The target is an Imm1 family immunity protein from Streptomyces, or possibly one domain of it. Its site consists mostly of loops, where exposed aromatic side chains lie among aspartates, polar residues and accessible backbone groups.

Target sequence: MILAFDHLGETRRIDGPEDVSRSLDEVFGNAPGAEIHVKAEWVFLENEGDQTPISMLEVSANMQNGLGGVVWFAGWDGARRFKKNPEDQQDDLGDHFWLSDSDNPPDFDPEVMSDHYSPLYFDPRCVLPITEIRKVVEEYCRIQGNRPAGINWVAGTQGGSRYTTDA

Starting minibinder: MRRGRLRAYFRGLARRLRRMAEEEEDPARARRIRRIARNLERKLDALEAVVDLDDLSEDEARYHKDRFTSALAFLLEMYGISYEEFAAA

This is the structural model for those sequences.
Amino acid sequence: MILAFDHLGETRRIDGPEDVSRSLDEVFGNAPGAEIHVKAEWVFLENEGDQTPISMLEVSANMQNGLGGVVWFAGWDGARRFKKNPEDQQDDLGDHFWLSDSDNPPDFDPEVMSDHYSPLYFDPRCVLPITEIRKVVEEYCRIQGNRPAGINWVAGTQGGSRYTTDA
Amino acid sequence: MRRGRLRAYFRGLARRLRRMAEEEEDPARARRIRRIARNLERKLDALEAVVDLDDLSEDEARYHKDRFTSALAFLLEMYGISYEEFAAA
Repeated sequence: MILAFDHLGETRRIDGPEDVSRSLDEVFGNAPGAEIHVKAEWVFLENEGDQTPISMLEVSANMQNGLGGVVWFAGWDGARRFKKNPEDQQDDLGDHFWLSDSDNPPDFDPEVMSDHYSPLYFDPRCVLPITEIRKVVEEYCRIQGNRPAGINWVAGTQGGSRYTTDA
Repeated sequence: MRRGRLRAYFRGLARRLRRMAEEEEDPARARRIRRIARNLERKLDALEAVVDLDDLSEDEARYHKDRFTSALAFLLEMYGISYEEFAAA
């Protein structure tokens, strides 16, 4: 399995925990002229040269306030790989984009931009401090593309809108 | 792309996805295709709030078309659906 990192329209292979840490420093670094809204993606591929990931972790952040959001999702083959019981038809891990679900969300709208072109923003209940997001990315890479267990998740859209029972 | 047609084109893609989900025999795959359709619809709703898709230059329209179709193709390929076959249908 191969970890790839996509940032600013360029993709590169990531090898090992130190390289993961460097990718996080690249995304969250304070370079002069750095953009306020950042986005990056880590993906796991089964084989070298594959065009379709088994899973994907998308990270967005607002660097003015140090808050961001995370989307995890698996493709068809990835979902079957990651289920604890592959025959469990009620396991919905592969059925949704999964959003970070914050235990301590901000009491304001942090304007975390998930899609720079539309644009779209995360529900404020789904944002985390960047320090927690780094741990989520590190876990994702360590557990080889499975959904990180270190935070809570809620189903939603790739753009950061929660599916909610009180819609 | 001709002026005034990009909005209809994108909405057409979303409708095609929903038809595919209705015809899909595997319920789990159908749900995933519907999620892709909902994602596209949400992106279009947000974009239309800030961009008049029917009043773009030819270059701007091509940029938006290429941008959206690339993202869509990526998601479809993750679900084992060739964008080329989808687009031709």

The binder's second helix runs from target Trp76 and Asp95 past Phe97 and Gln158 to Leu120, while its third helix meets target Tyr117, Pro53 and Phe73. All structures and binding effects described here are computed, not measured. Each mutant is made from and compared with the current lead, initially the starting design.

The mutant combining p.Arg31Ala, p.Asn39Asp and p.Lys43Met in helix 2 is predicted to bind much more weakly. It cannot be placed reliably on the target. Ala31 cannot keep the salt bridge to target Asp95, and the shift toward negative charge may also be unfavorable near target Asp115.

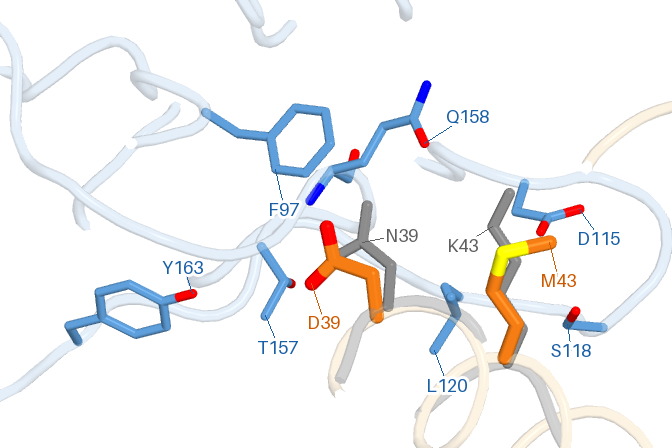
Substitutions p.Asn39Asp and p.Lys43Met overlaid on the lead's pose, with old side chains gray, new ones orange and target residues, including Phe97, Asp115 and Gln158, blue. Each close-up shows one of several predicted models, with close polar atoms joined by dashes; the description keeps to bonds found in a majority of the models.

With p.Arg31Glu, p.Arg35Ala, p.Asn39Tyr and p.Glu77Gly, the design is predicted to bind more weakly. Binder Glu31 puts a like charge against target Asp95, and binder Tyr39 rests on target Gln158 without the asparagine's hydrogen bonds. A new salt bridge from binder Lys43 to target Asp115 apparently does not compensate.

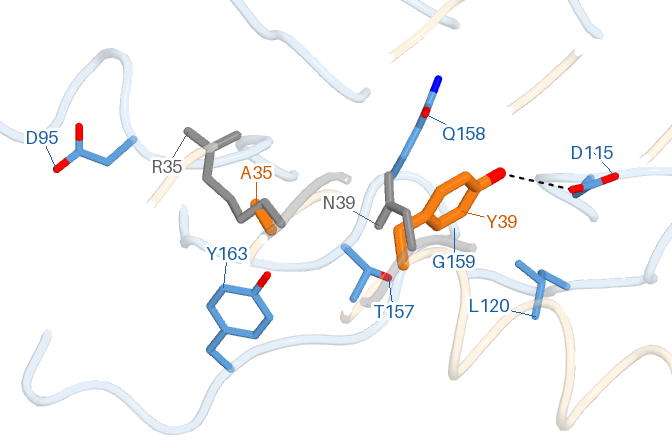
Substitutions p.Asn39Tyr and p.Arg35Ala near target Asp95, Gln158 and Gly159.

Combining p.Arg31Tyr, p.Lys43Arg and p.Phe74Val gives a mutant predicted to bind far more weakly. Its placement is uncertain, but it lacks both the charge that paired with target Asp95 and the helix 3 ring that covered target Pro53 and Met56.

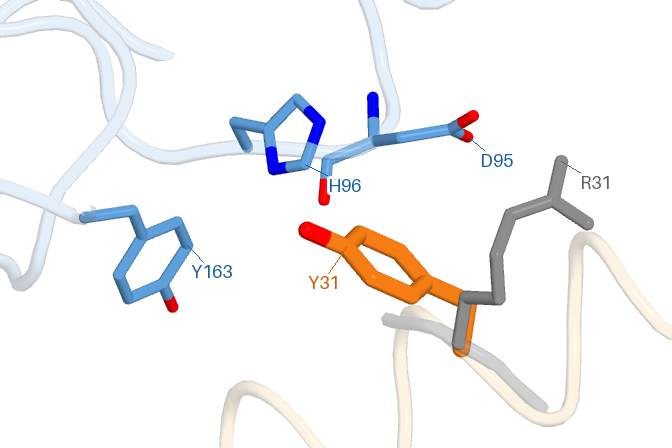
Substitution p.Arg31Tyr overlaid on the lead's pose, beside target Asp95, His96 and Tyr163.

A mutant carrying p.Asn39Gln, p.Glu77Asp and p.Met78Ile is predicted to bind more weakly. Binder Gln39 keeps the hydrogen bond to the backbone of target Gln158 but not to its side chain. In helix 3, Ile78 loses methionine's contact with target Gly75 and the backbone hydrogen bond to target Trp76, perhaps because a branched side chain fits less well. Binder Arg32 also loses its bond to target Gly94.

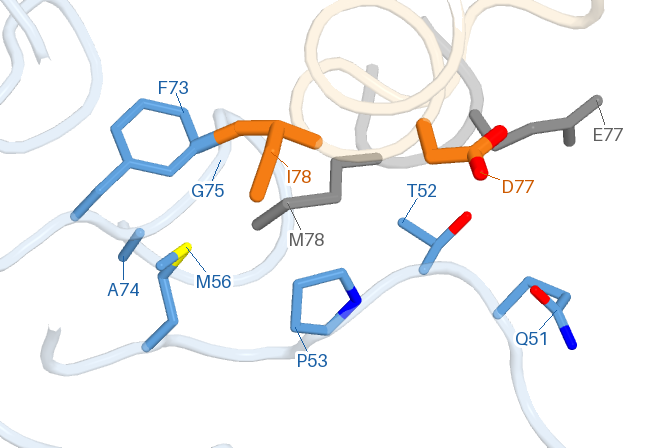
Substitutions p.Met78Ile and p.Glu77Asp with target Thr52, Pro53, Phe73 and Gly75.

Together, p.Arg38Met, p.Phe68Arg and p.Phe74Tyr yield a design predicted to bind much more weakly. In the lead, binder Arg38 lies against target Tyr163, Phe74 covers target Pro53 and Met56, and Phe68 only grazes target Ser118. Without a dependable model of the new complex, the cause stays unclear.

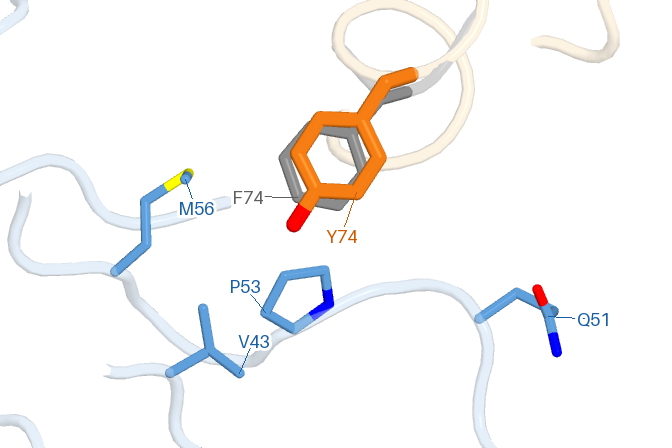
Substitution p.Phe74Tyr near target Pro53 and Met56.

The p.Asn39His, p.Met78Ile and p.Tyr79Phe mutant is predicted to bind more weakly. It alters the binder residues that hydrogen-bond to target Gln158 and Trp76, although its pose is too uncertain to show which contacts survive.

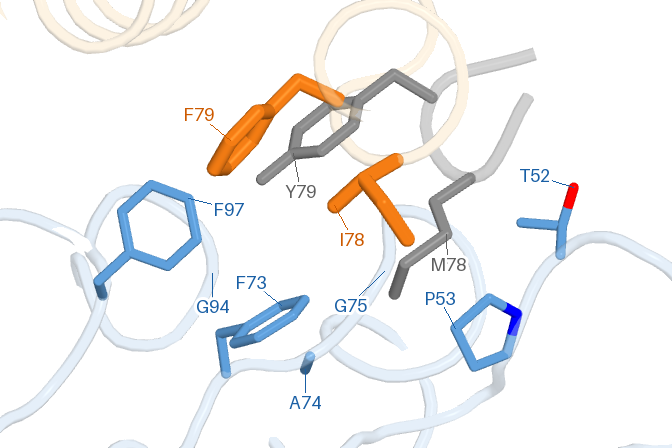
Substitutions p.Met78Ile and p.Tyr79Phe with target Pro53, Phe73 and Ala74.

With p.Glu77Gly alone, the design is predicted to bind more tightly and becomes the current lead. Either residue at this helix 3 position only brushes target Thr52. Nearby, however, binder Tyr79 gains a hydrogen bond to the backbone of target Ala74 and contact with target Gly75, suggesting that glycine lets the helix end settle differently.

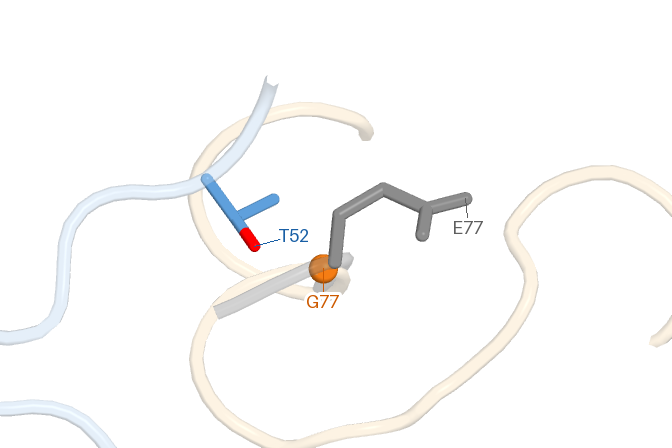
Substitution p.Glu77Gly beside target Thr52.

The single substitution p.Arg32Asp gives a mutant predicted to bind far more weakly. This helix 2 arginine lies against target Trp76, hydrogen-bonds to the backbone of target Gly94 and pairs with target Asp95. No reliable pose emerges for the mutant, but aspartate is probably too short for those contacts and repelled by Asp95.

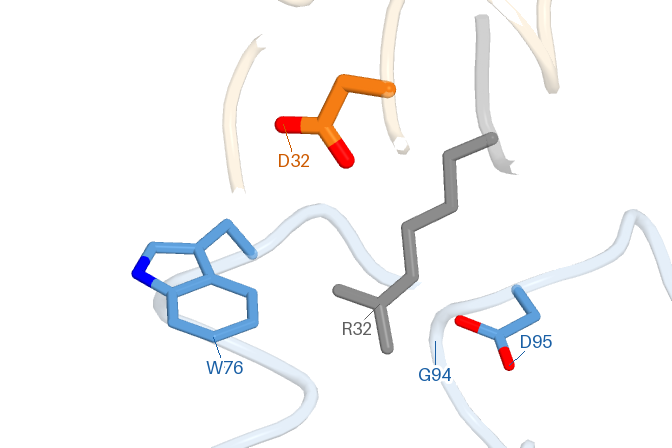
Substitution p.Arg32Asp with target Trp76, Gly94 and Asp95.

Carrying p.Arg38Asp, p.Asn39His, p.Tyr63Phe and p.Leu75Phe, the design is predicted to bind much more weakly. Binder His39 loses contact with target Phe97 and the bond to the backbone of target Gln158. Hydrogen bonds from binder Lys43 to target Gln158 and binder His64 to target Tyr117 also disappear. The bulkier His39 and Phe75 both touch target Gln158 and may crowd it, outweighing gains such as a hydrogen bond from binder Asp38 to target Tyr163.

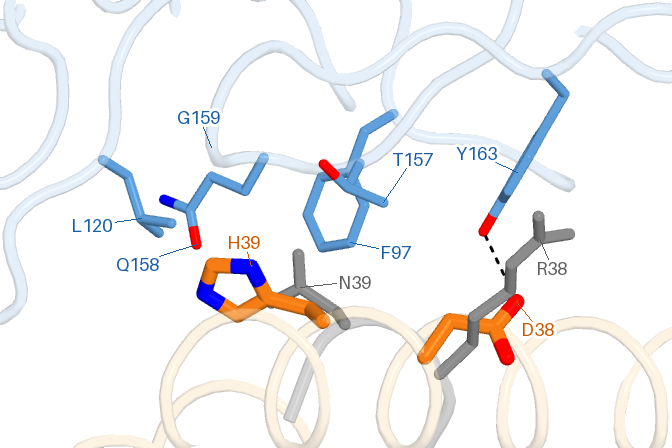
Substitutions p.Asn39His and p.Arg38Asp near target Phe97, Gln158 and Tyr163.

The mutant with p.Arg31Tyr, p.Arg35Leu, p.Arg42Tyr and p.His64Phe is predicted to bind far more weakly. The new side chains all reach the target, but the salt bridge to its Asp95 and hydrogen bonds to its His96, Ser161 and Tyr117 are gone. Packing seems a poor replacement for these polar interactions.

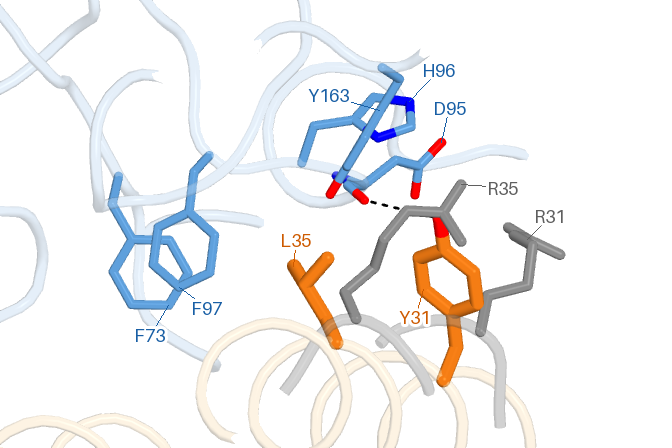
Substitutions p.Arg35Leu and p.Arg31Tyr with target Asp95, His96 and Phe97.

On its own, p.Met78Tyr produces a design predicted to bind much more weakly. Tyrosine still meets target Pro53, Phe73 and Gly75, but the backbone hydrogen bond to target Trp76 is lost, as are bonds from binder Tyr79 to target Ala74 and binder Lys43 to target Gln158. The rigid ring probably prevents the close approach that flexible methionine allows.

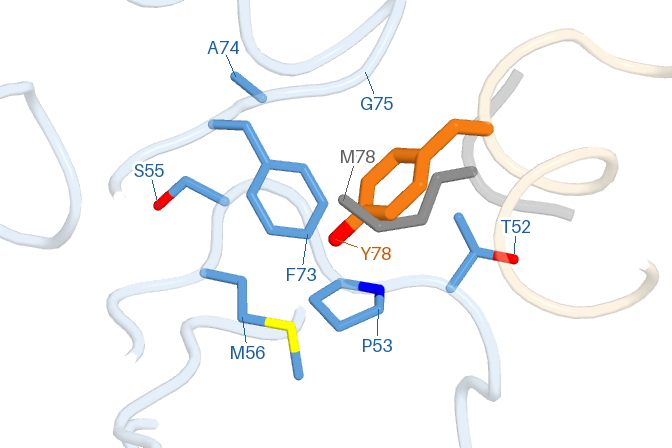
Substitution p.Met78Tyr among target Pro53, Phe73 and Gly75.

A mutant combining p.Arg38Asp, p.Arg42Glu and p.Gly77Glu is predicted to bind more tightly and becomes the current lead. Binder Asp38 hydrogen-bonds to target Tyr163, which arginine only rested against. Binder Glu42 keeps a bond to target Ser161, adds one to Thr157 and touches Leu120. Carboxylates accept hydrogen bonds well, which may suit this hydroxyl-rich patch. The restored binder Glu77 bonds to target Thr52, while binder Tyr79 loses its bond to target Ala74. No single substitution can be credited.

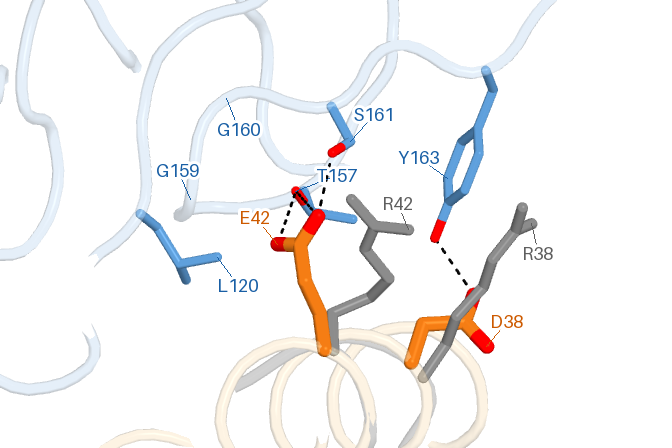
Substitutions p.Arg42Glu and p.Arg38Asp near target Thr157, Ser161 and Tyr163.

Adding p.Asn39Val, p.Phe74Pro, p.Glu77Asp and p.Tyr79Ile gives a design predicted to bind more tightly, and all four are carried forward. Binder Val39 trades hydrogen bonds for compact packing against target Phe97, Thr157 and Gln158. Binder Arg35 and Glu42 gain bonds to the backbones of target Asp95 and Gly159, respectively. In helix 3, Pro74 has no consistent contact, Asp77 loses the bond to target Thr52 and Ile79 remains peripheral. Better seating of helix 2 may explain the gain, though the substitutions are not tested separately.

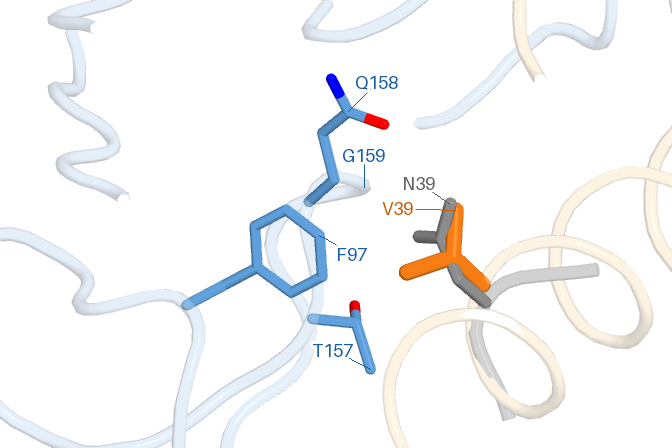
Substitution p.Asn39Val with target Phe97, Thr157 and Gln158.

With p.Ala28Trp, p.Arg31Gln, p.Ala46Leu and p.His64Trp, the design is predicted to bind much more weakly. Its pose is unresolved. Glutamine cannot form the salt bridge to target Asp95, and the larger side chains may not fit where binder Ala28 borders target Trp76, Ala46 meets target Ser118 and Leu120, and His64 bonds to target Tyr117.

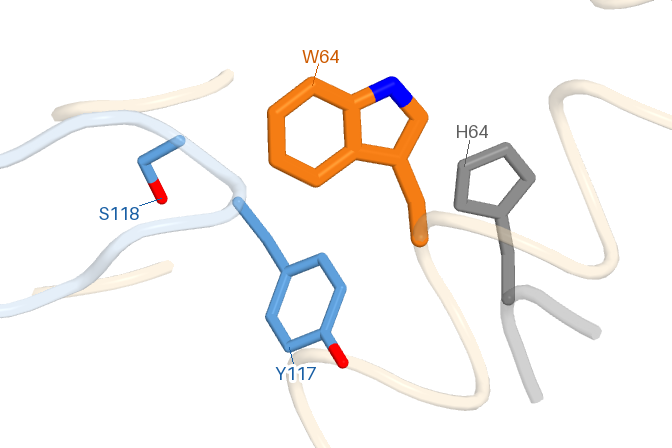
Substitution p.His64Trp beside target Tyr117 and Ser118.

The p.Arg31Asn, p.Lys43Thr, p.Ala46Met and p.Met78Glu mutant is predicted to bind far more weakly. No trustworthy complex emerges. Plausible causes are the removal of salt bridges to target Asp95 and Asp115, and a charge aimed at the nonpolar patch of target Pro53, Met56 and Phe73.

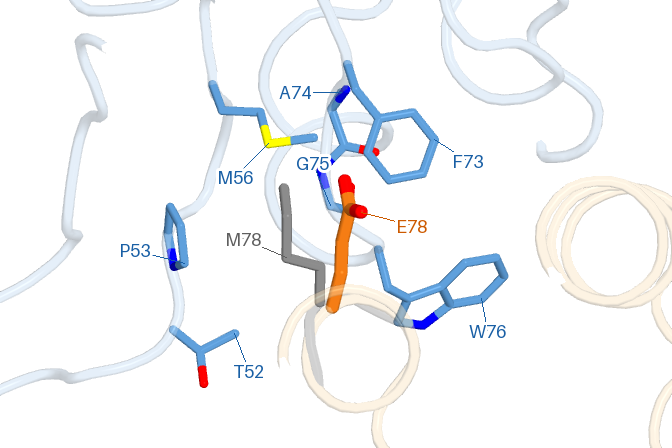
Substitution p.Met78Glu overlaid on the lead's pose, near target Pro53, Met56, Phe73 and Trp76.

Together, p.Arg35Gln, p.Val39Leu and p.Ala46Leu give a mutant predicted to bind much more weakly. Its position on the target is uncertain. Glutamine may fall short of arginine's hydrogen bonds to target Asp95 and His96, and the leucines may be too large where helix 2 meets target Phe97 and Leu120.

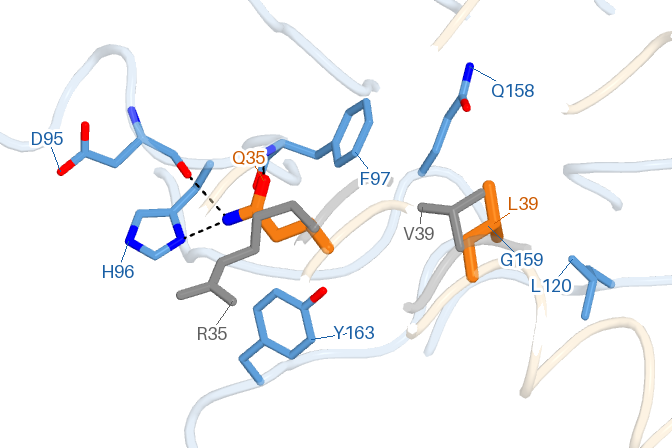
Substitutions p.Arg35Gln and p.Val39Leu with target Asp95, His96, Phe97 and Gln158.

The best design overall carries p.Arg38Asp, p.Asn39Val, p.Arg42Glu, p.Phe74Pro, p.Glu77Asp and p.Tyr79Ile. It is predicted to bind much more tightly than the start, with a confidently modelled interface.

Its sequence: MRRGRLRAYFRGLARRLRRMAEEEEDPARARRIRRIADVLEEKLDALEAVVDLDDLSEDEARYHKDRFTSALAPLLDMIGISYEEFAAA

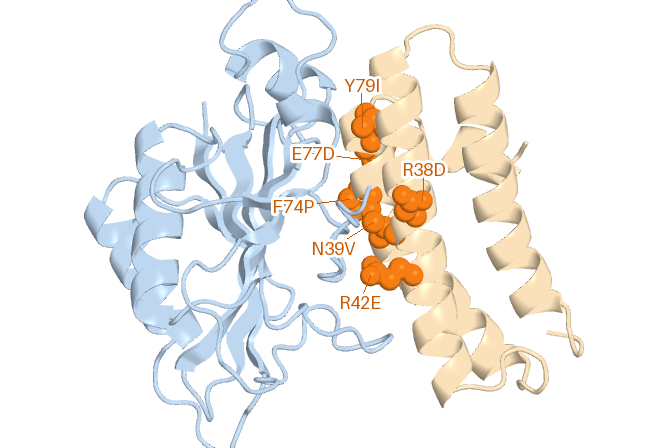
The final complex, with the target pale blue, the binder pale orange and side chains that differ from the start as orange spheres.

Against this target, the predictions favor a helix whose charges match each local patch. Binder arginines 31, 32 and 35 engage the target's Gly94 to His96 loop, with the clearest evidence for Arg32, and binder Lys43 pairs with target Asp115. Acidic residues at binder positions 38 and 42 appear to suit the hydroxyls of target Tyr163, Thr157 and Ser161. Compact residues seem preferred at binder positions 39 and 46, here valine and alanine, although neither position is varied alone.

On helix 3, the predictions favor flexible Met78 against target Pro53 and Phe73, with its backbone bonded to target Trp76. Binder Leu75 covers target Phe97, while binder Tyr63, His64, Arg67 and Phe68 surround target Tyr117. Binder positions 74, 77 and 79 can accept change in some combinations. The predictions disfavor removing positive charge near target Asp95, replacing the binder's hydrogen-bonding residues 35, 42 and 64 with bulky hydrophobic ones, enlarging its residues 39 or 46, and exchanging its Met78 for a branched, aromatic or charged side chain.